Side-chain swaps in a minibinder against a DUF3006 protein

The binder covered a surface of strands, loops and helix on a DUF3006 domain-containing protein from Eubacteriales, where nonpolar side chains lay among arginines and acidic residues.

Target sequence: MNPNEGFVEEIRETGATVVRLDRSRFVIARSALPDQARVGDFITQTNQKTFQIDPERTEKRRQELRRMTDSCMQ

Starting binder, 85 residues in three helices: SEEKKEILREGLKEIDRLVESAERIAKNPGKEEKVREIRVLADFYKEDGLFAYIESEGESPEELLRKIQKIRDKIKEKLEEIISQ

Every structure and outcome here reflects a computed picture of the interface, and none was measured in a laboratory. Swaps always name binder residues, and each variant was built on, and compared with, the best design so far.

1. The first variant combined K13R, L50F, F51Y and I54A. K13 had grazed target M73, while on helix 2, L50 met target M68, F51 met target R23, and I54 had no steady partner. The variant ranked higher and was carried forward. F50 reached target L65, M68, T69 and C72, R13 settled against M73, and Y51 stayed on R23. The broad ring at 50 probably covered the target helix better, though the four swaps shared the credit.

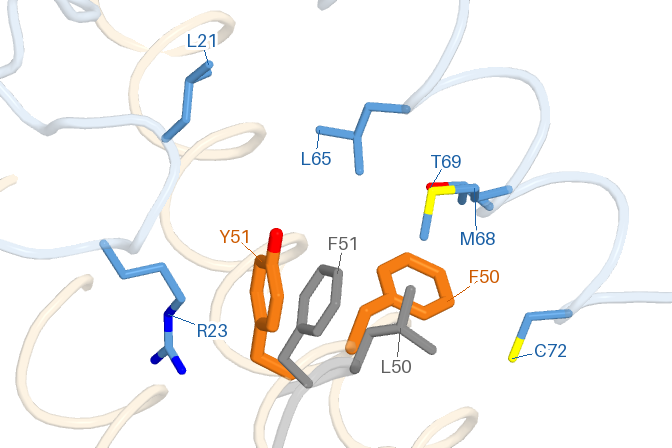
L50F and F51Y near target R23, M68 and C72, with old side chains gray, new ones orange and target residues blue. Only one of the repeated predictions is pictured each time, with dashes for its possible hydrogen bonds; only those that persist from model to model count as bonds in the text.

2. Next came R9K, I15L and V40A. R9 had touched target C72 and M73, hydrogen bonding to the C72 backbone; V40 lay against target V39 and G40; I15 had no partner. Predicted binding was far better, and all three swaps stayed. K9 kept both neighbours without the hydrogen bond, and A40 touched only V39. Smaller side chains may have eased the fit, but the contacts did not explain so large a gain.

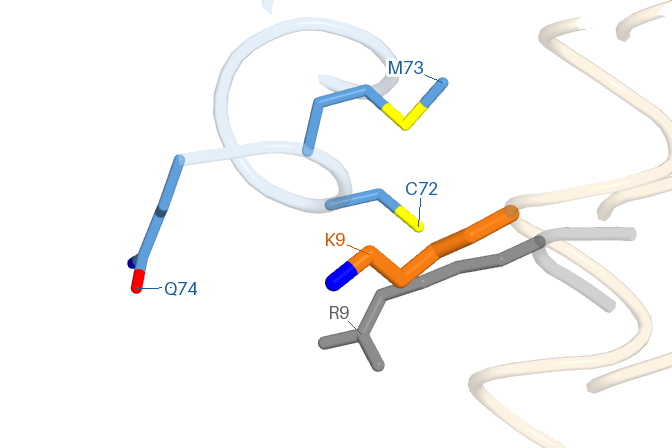
R9K beside target C72, M73 and Q74.

3. E47S and F50L changed two helix 2 residues, one salt-bridged to target R61, the other covering target M68, T69 and C72. This variant ranked far lower. S47 hydrogen bonded to R61 and touched target L65, while L50 reached only M68. Losing both charge pairing and nonpolar coverage was the likely cost.

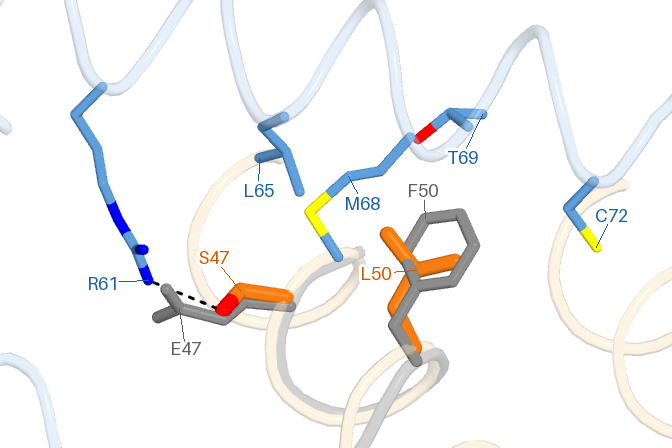
F50L and E47S with target R61, L65, M68 and C72.

4. E20S and I82V altered positions in helices 1 and 3 that lacked steady target contacts. The result was expected to be a stronger binder and became the best design so far. Neither new residue engaged the target, and binder R36 lost its bonds to target V39 and D41, leaving the gain unexplained.

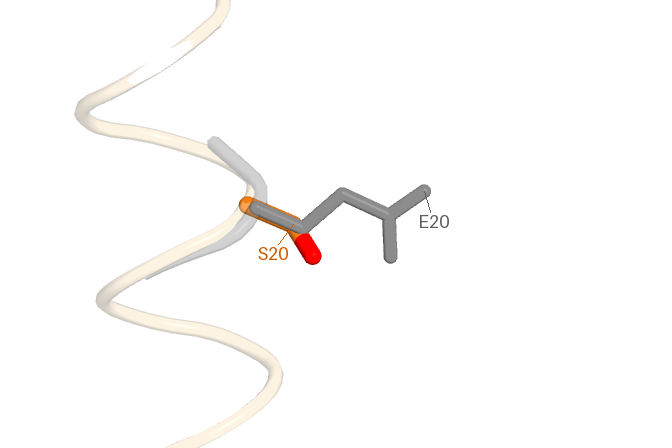
E20S, with no target residue near enough to draw.

5. E33Q and D43E replaced helix 2 acids that paired with target R38 and R62, respectively. The variant was predicted to bind worse. Neutral Q33 let go of R38, and the longer E43 touched target R62 and L65 without a salt bridge, suggesting that both charge and reach mattered.

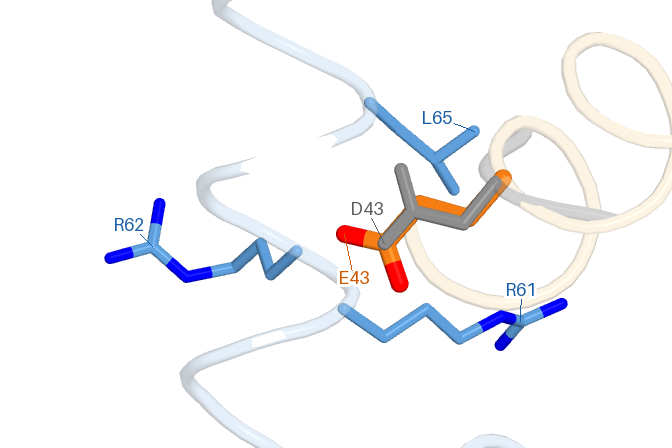
D43E among target R61, R62 and L65.

6. V35I and L64F enlarged two nonpolar residues without target partners. The ranking was essentially unchanged, so the swaps were not kept. Neither new side chain found a contact.

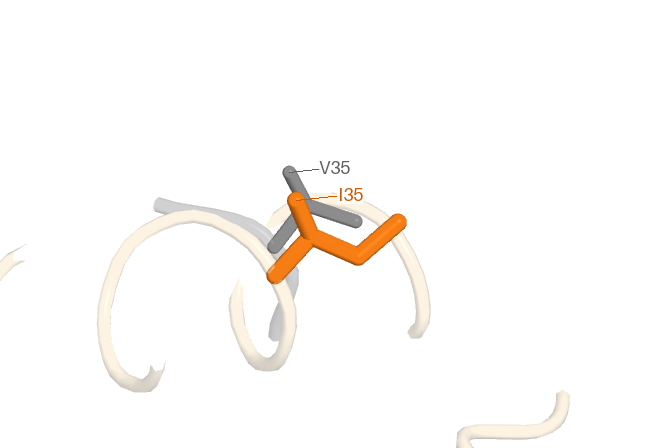
V35I, with no target residue in drawing range.

7. L12Y, R39Q and F44Y came together. L12 had rested on target C72 and M73, R39 brushed target R62, and F44 sat among target F7, V8, E9, V19 and R61. The design ranked far lower and could not be placed reliably on the target. Tyrosine's hydroxyl may have been hard to bury at 12 or 44.

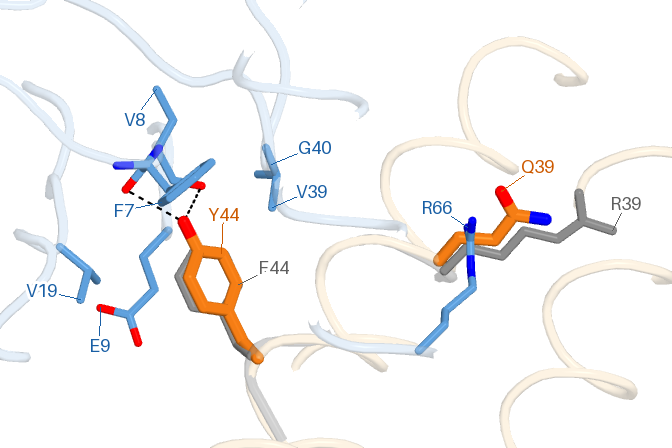
F44Y and R39Q with target F7, V8, E9 and V19.

8. D43L, F44R, K46Y and E47Y rebuilt the middle of helix 2. The acids had paired with target R62 and R61, F44 covered the target strands, and K46 skimmed target T69. Binding was predicted to be far worse, with no dependable arrangement of the complex. Removing two acids and adding an arginine plausibly suited this arginine-rich surface poorly.

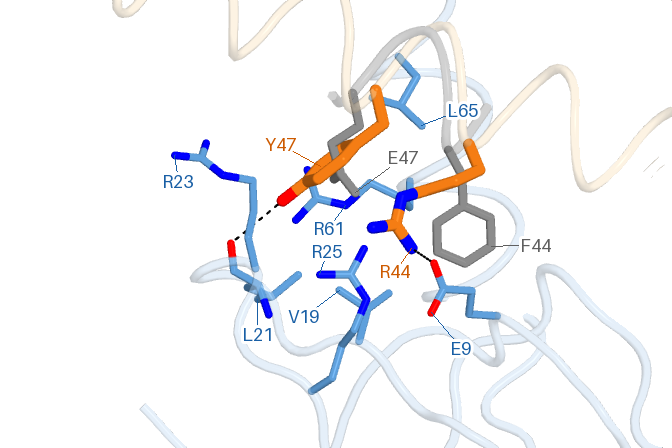
F44R and E47Y near target E9, R23, R25 and R61.

9. In R13K, R36K and F44E, the outgoing residues had lain on target M73, near the like-charged target R38, and on the strands, respectively. A far weaker binder was expected, and its position was uncertain. The lysines preserved charge, so suspicion fell on placing an acid beside target V19 and E9, though that swap was not isolated.

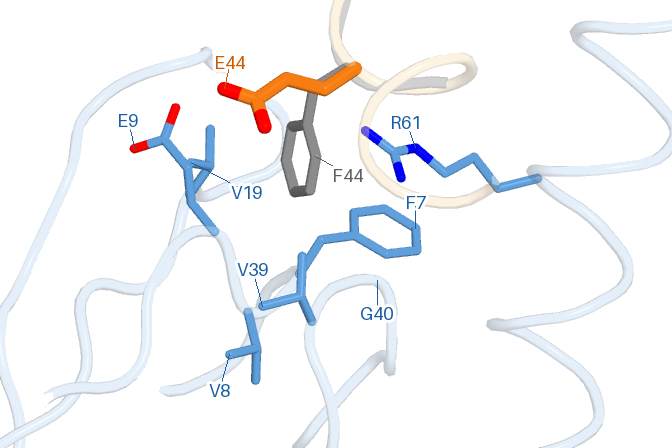
F44E laid onto the earlier design's pose, with target F7, E9 and V19.

10. D16L in helix 1 and P29R in a loop replaced residues with no lasting target contact. The variant ranked far lower, and no trustworthy placement emerged. Contacts offered no explanation, although losing a loop proline might have disturbed the binder's own shape.

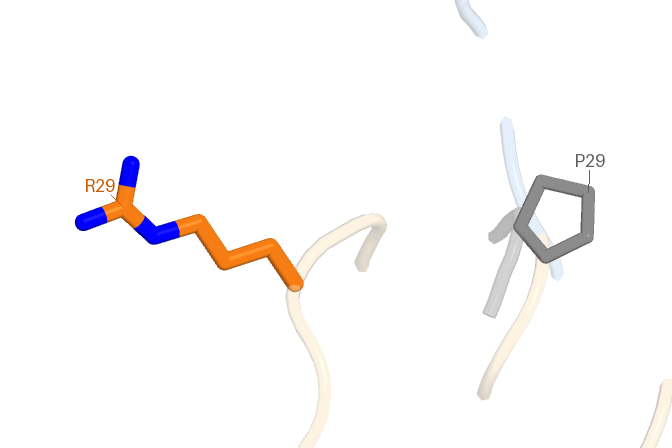
P29R laid onto the earlier design's pose, with no target residue close enough to draw.

11. This variant carried K9R, R13A, E33D and F44A. K9 and R13 had touched target M73, E33 paired with target R38, and F44 lay on the strands. It was predicted to bind far worse. A44 only brushed target R23 and R61, A13 scarcely reached M73, and D33 lost R38. New polar contacts, including R9 to the target C72 backbone, apparently could not offset those losses.

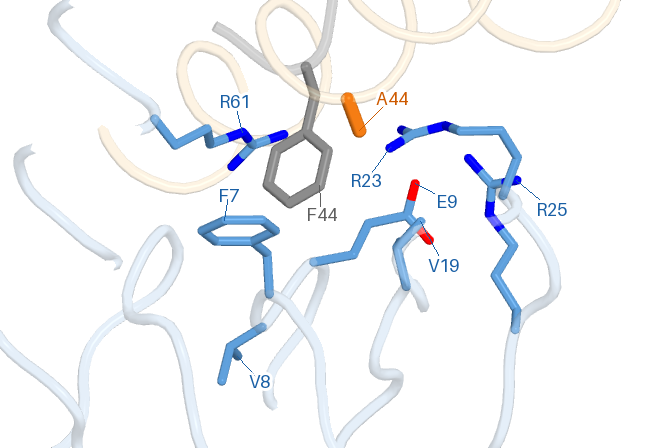
F44A with target F7, V8, E9, V19 and R61.

12. L12W, D43E and E55Q followed. L12 had contacted target C72 and M73, D43 bridged to target R62, and E55 by then had no partner. The ranking fell far lower, and the binder's position was unresolved. Tryptophan may have been too bulky against the target helix, while E43 may again have missed the salt bridge.

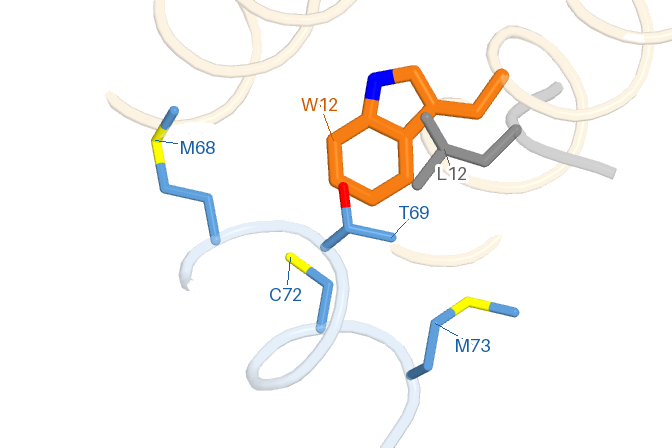
L12W beside target M68, T69, C72 and M73.

13. E6K, V35I, Y45A and K78R spanned all three helices. Of the old residues, only K78 had a steady partner, target E10. The variant was predicted to bind better and became the best design so far. R78 hydrogen bonded to the target E9 backbone, while binder K74 and R36 gained salt bridges to target E9 and D41. This rearranged polar network possibly supplied the gain.

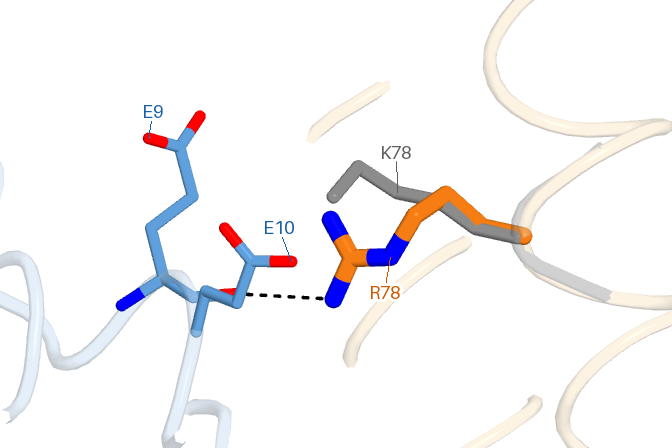
K78R with target E9 and E10.

14. F50L and R78A replaced the ring on target M68, T69 and C72 and the arginine bonded to target E9. This design was expected to be a far weaker binder. L50 held only M68, A78 had no partner, and binder K74 lost its salt bridge. The echo of variant 3 suggested that leucine covered too little, although F50L never came alone.

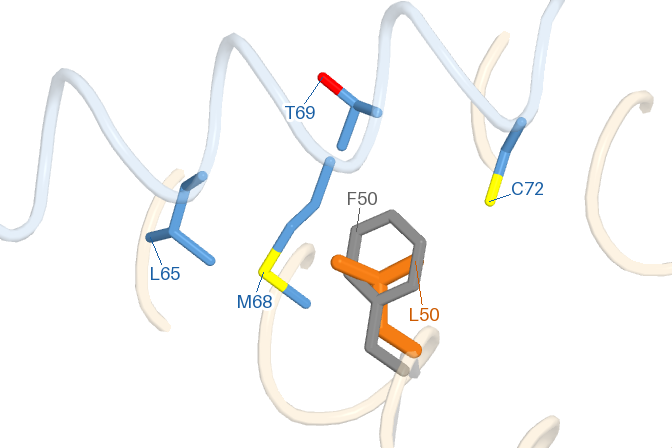
F50L against target L65, M68, T69 and C72.

15. L41Y, F44M, K46L and Y51F all lay in helix 2. L41 had grazed target V39, F44 covered the strands, K46 skimmed target L65 and T69, and Y51 met target R23. The variant ranked lower. Y41 and L46 made firmer contact with V39 and L65, and F51 kept R23, but M44 touched only target E9. Flexible methionine seemed an incomplete substitute for a flat ring.

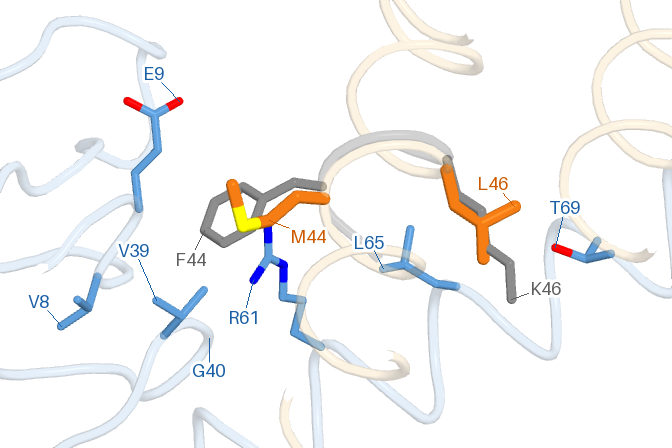
F44M and K46L with target V8, E9, L65 and T69.

16. L8F, R13N, E37A and E47D were tried next. The first three positions had touched target C72, M73 and V39, respectively, and E47 bridged target R23 and R61. Predicted binding was far worse. The binder shifted, F8, N13 and A37 lost contact, and the shorter D47 kept only R61. The damage was probably spread over several sites.

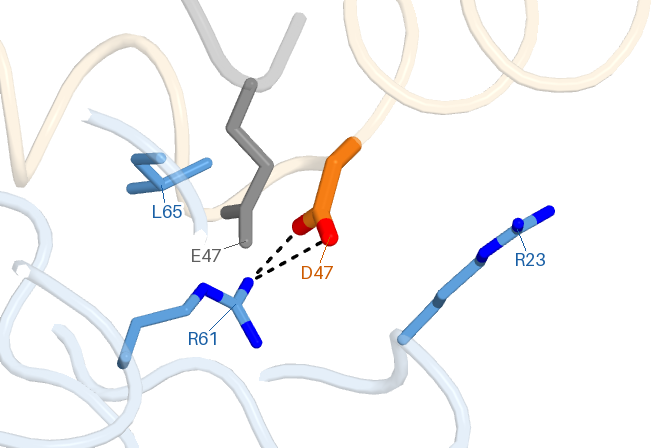
E47D near target R23, R61 and L65.

17. L8H, D48L, K74F and E81A replaced a leucine on target C72 and the residues paired with target R23, E9 and R12, in that order. The design ranked far lower, with no credible bound arrangement. Nonpolar side chains could not form those three salt bridges, a likely contributor.

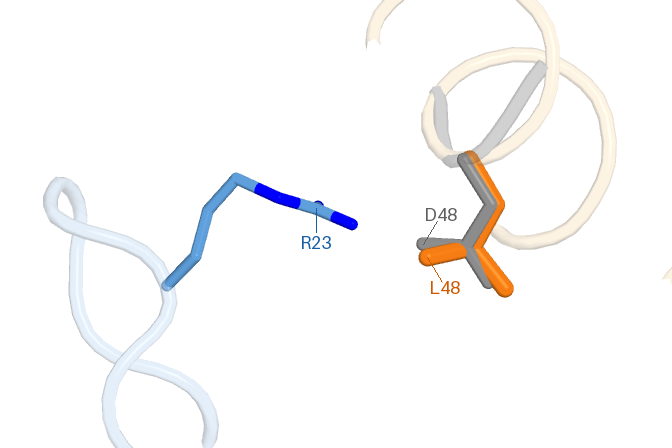
D48L laid onto the earlier design's pose, beside target R23.

18. Another variant joined L12Y, R36S, F44M and E47P. L12 had met target C72 and M73, R36 paired with target D41, F44 covered the strands, and E47 held target R23 and R61. A far weaker binder was expected, and its contacts could not be assigned. Proline, lacking both charge and a backbone amide hydrogen, may have compounded the other swaps by distorting helix 2.

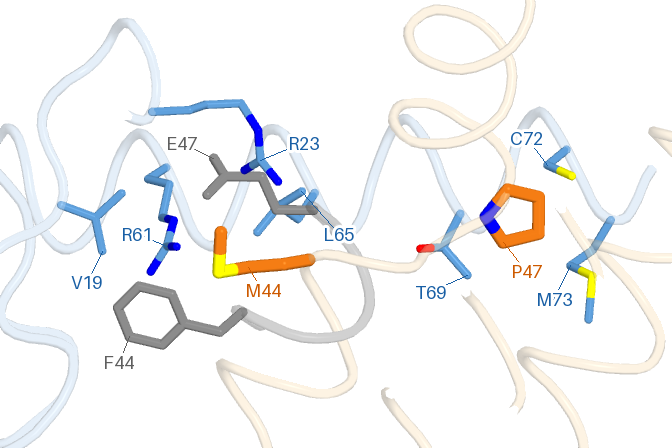
F44M and E47P laid onto the earlier design's pose, with target V19, R23 and R61.

19. L12V, F44L, Y51F and R78E changed residues that had contacted the target at C72 and M73, the strands, R23 and the E9 backbone, respectively. The variant was predicted to bind far worse and had no reliable placement. Smaller nonpolar residues probably filled less space, and E78 may have repelled target E9 and E10.

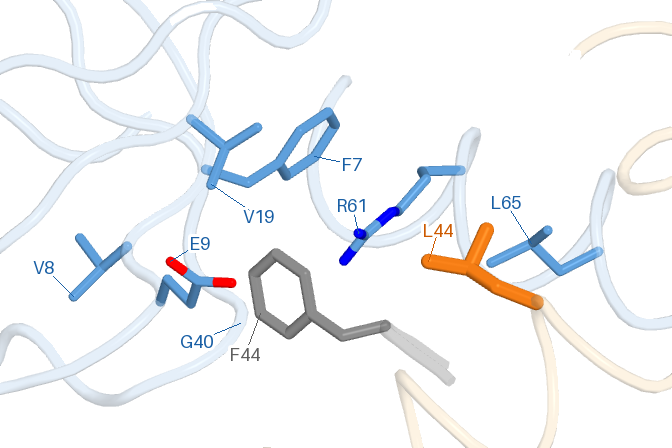
F44L laid onto the earlier design's pose, with target F7, V8, E9 and V19.

The best design overall was variant 13, which also carried the swaps of variants 1, 2 and 4 and ranked far higher than the start.

Final sequence: SEEKKKILKEGLRELDRLVSSAERIAKNPGKEEKIREIRALADFAKEDGFYAYAESEGESPEELLRKIQKIRDKIKERLEEVISQ

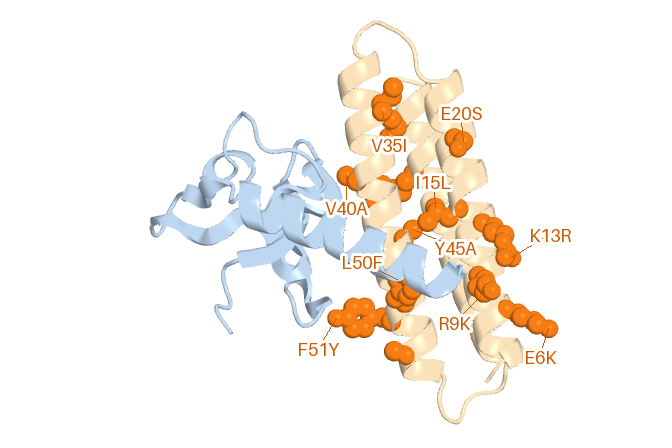
The final complex, with the target pale blue, the binder pale orange and side chains that differ from the start as orange spheres.

The predictions favored two aromatic anchors on binder helix 2: F44 against target F7, V8, E9, V19 and R61, and F50 across target M68, T69 and C72. Small A40 fitted beside target V39. On helix 1, the favored design covered target C72 and M73 with leucines at 8 and 12 and the long side chains of K9 and R13.

Around these, the predictions favored acids able to reach the target's arginines: binder E33 to R38, D43 to R62, E47 to R23 and R61, D48 to R23, and E81 to R12. Basic binder residues met the target's acidic sites, R36 at D41, and K74 and R78 at E9. Changes to avoid were replacing either phenylalanine, resizing the leucines at 8 and 12, and neutralizing the paired acids or altering their length. Because swaps always came in groups, each of these preferences remained an inference.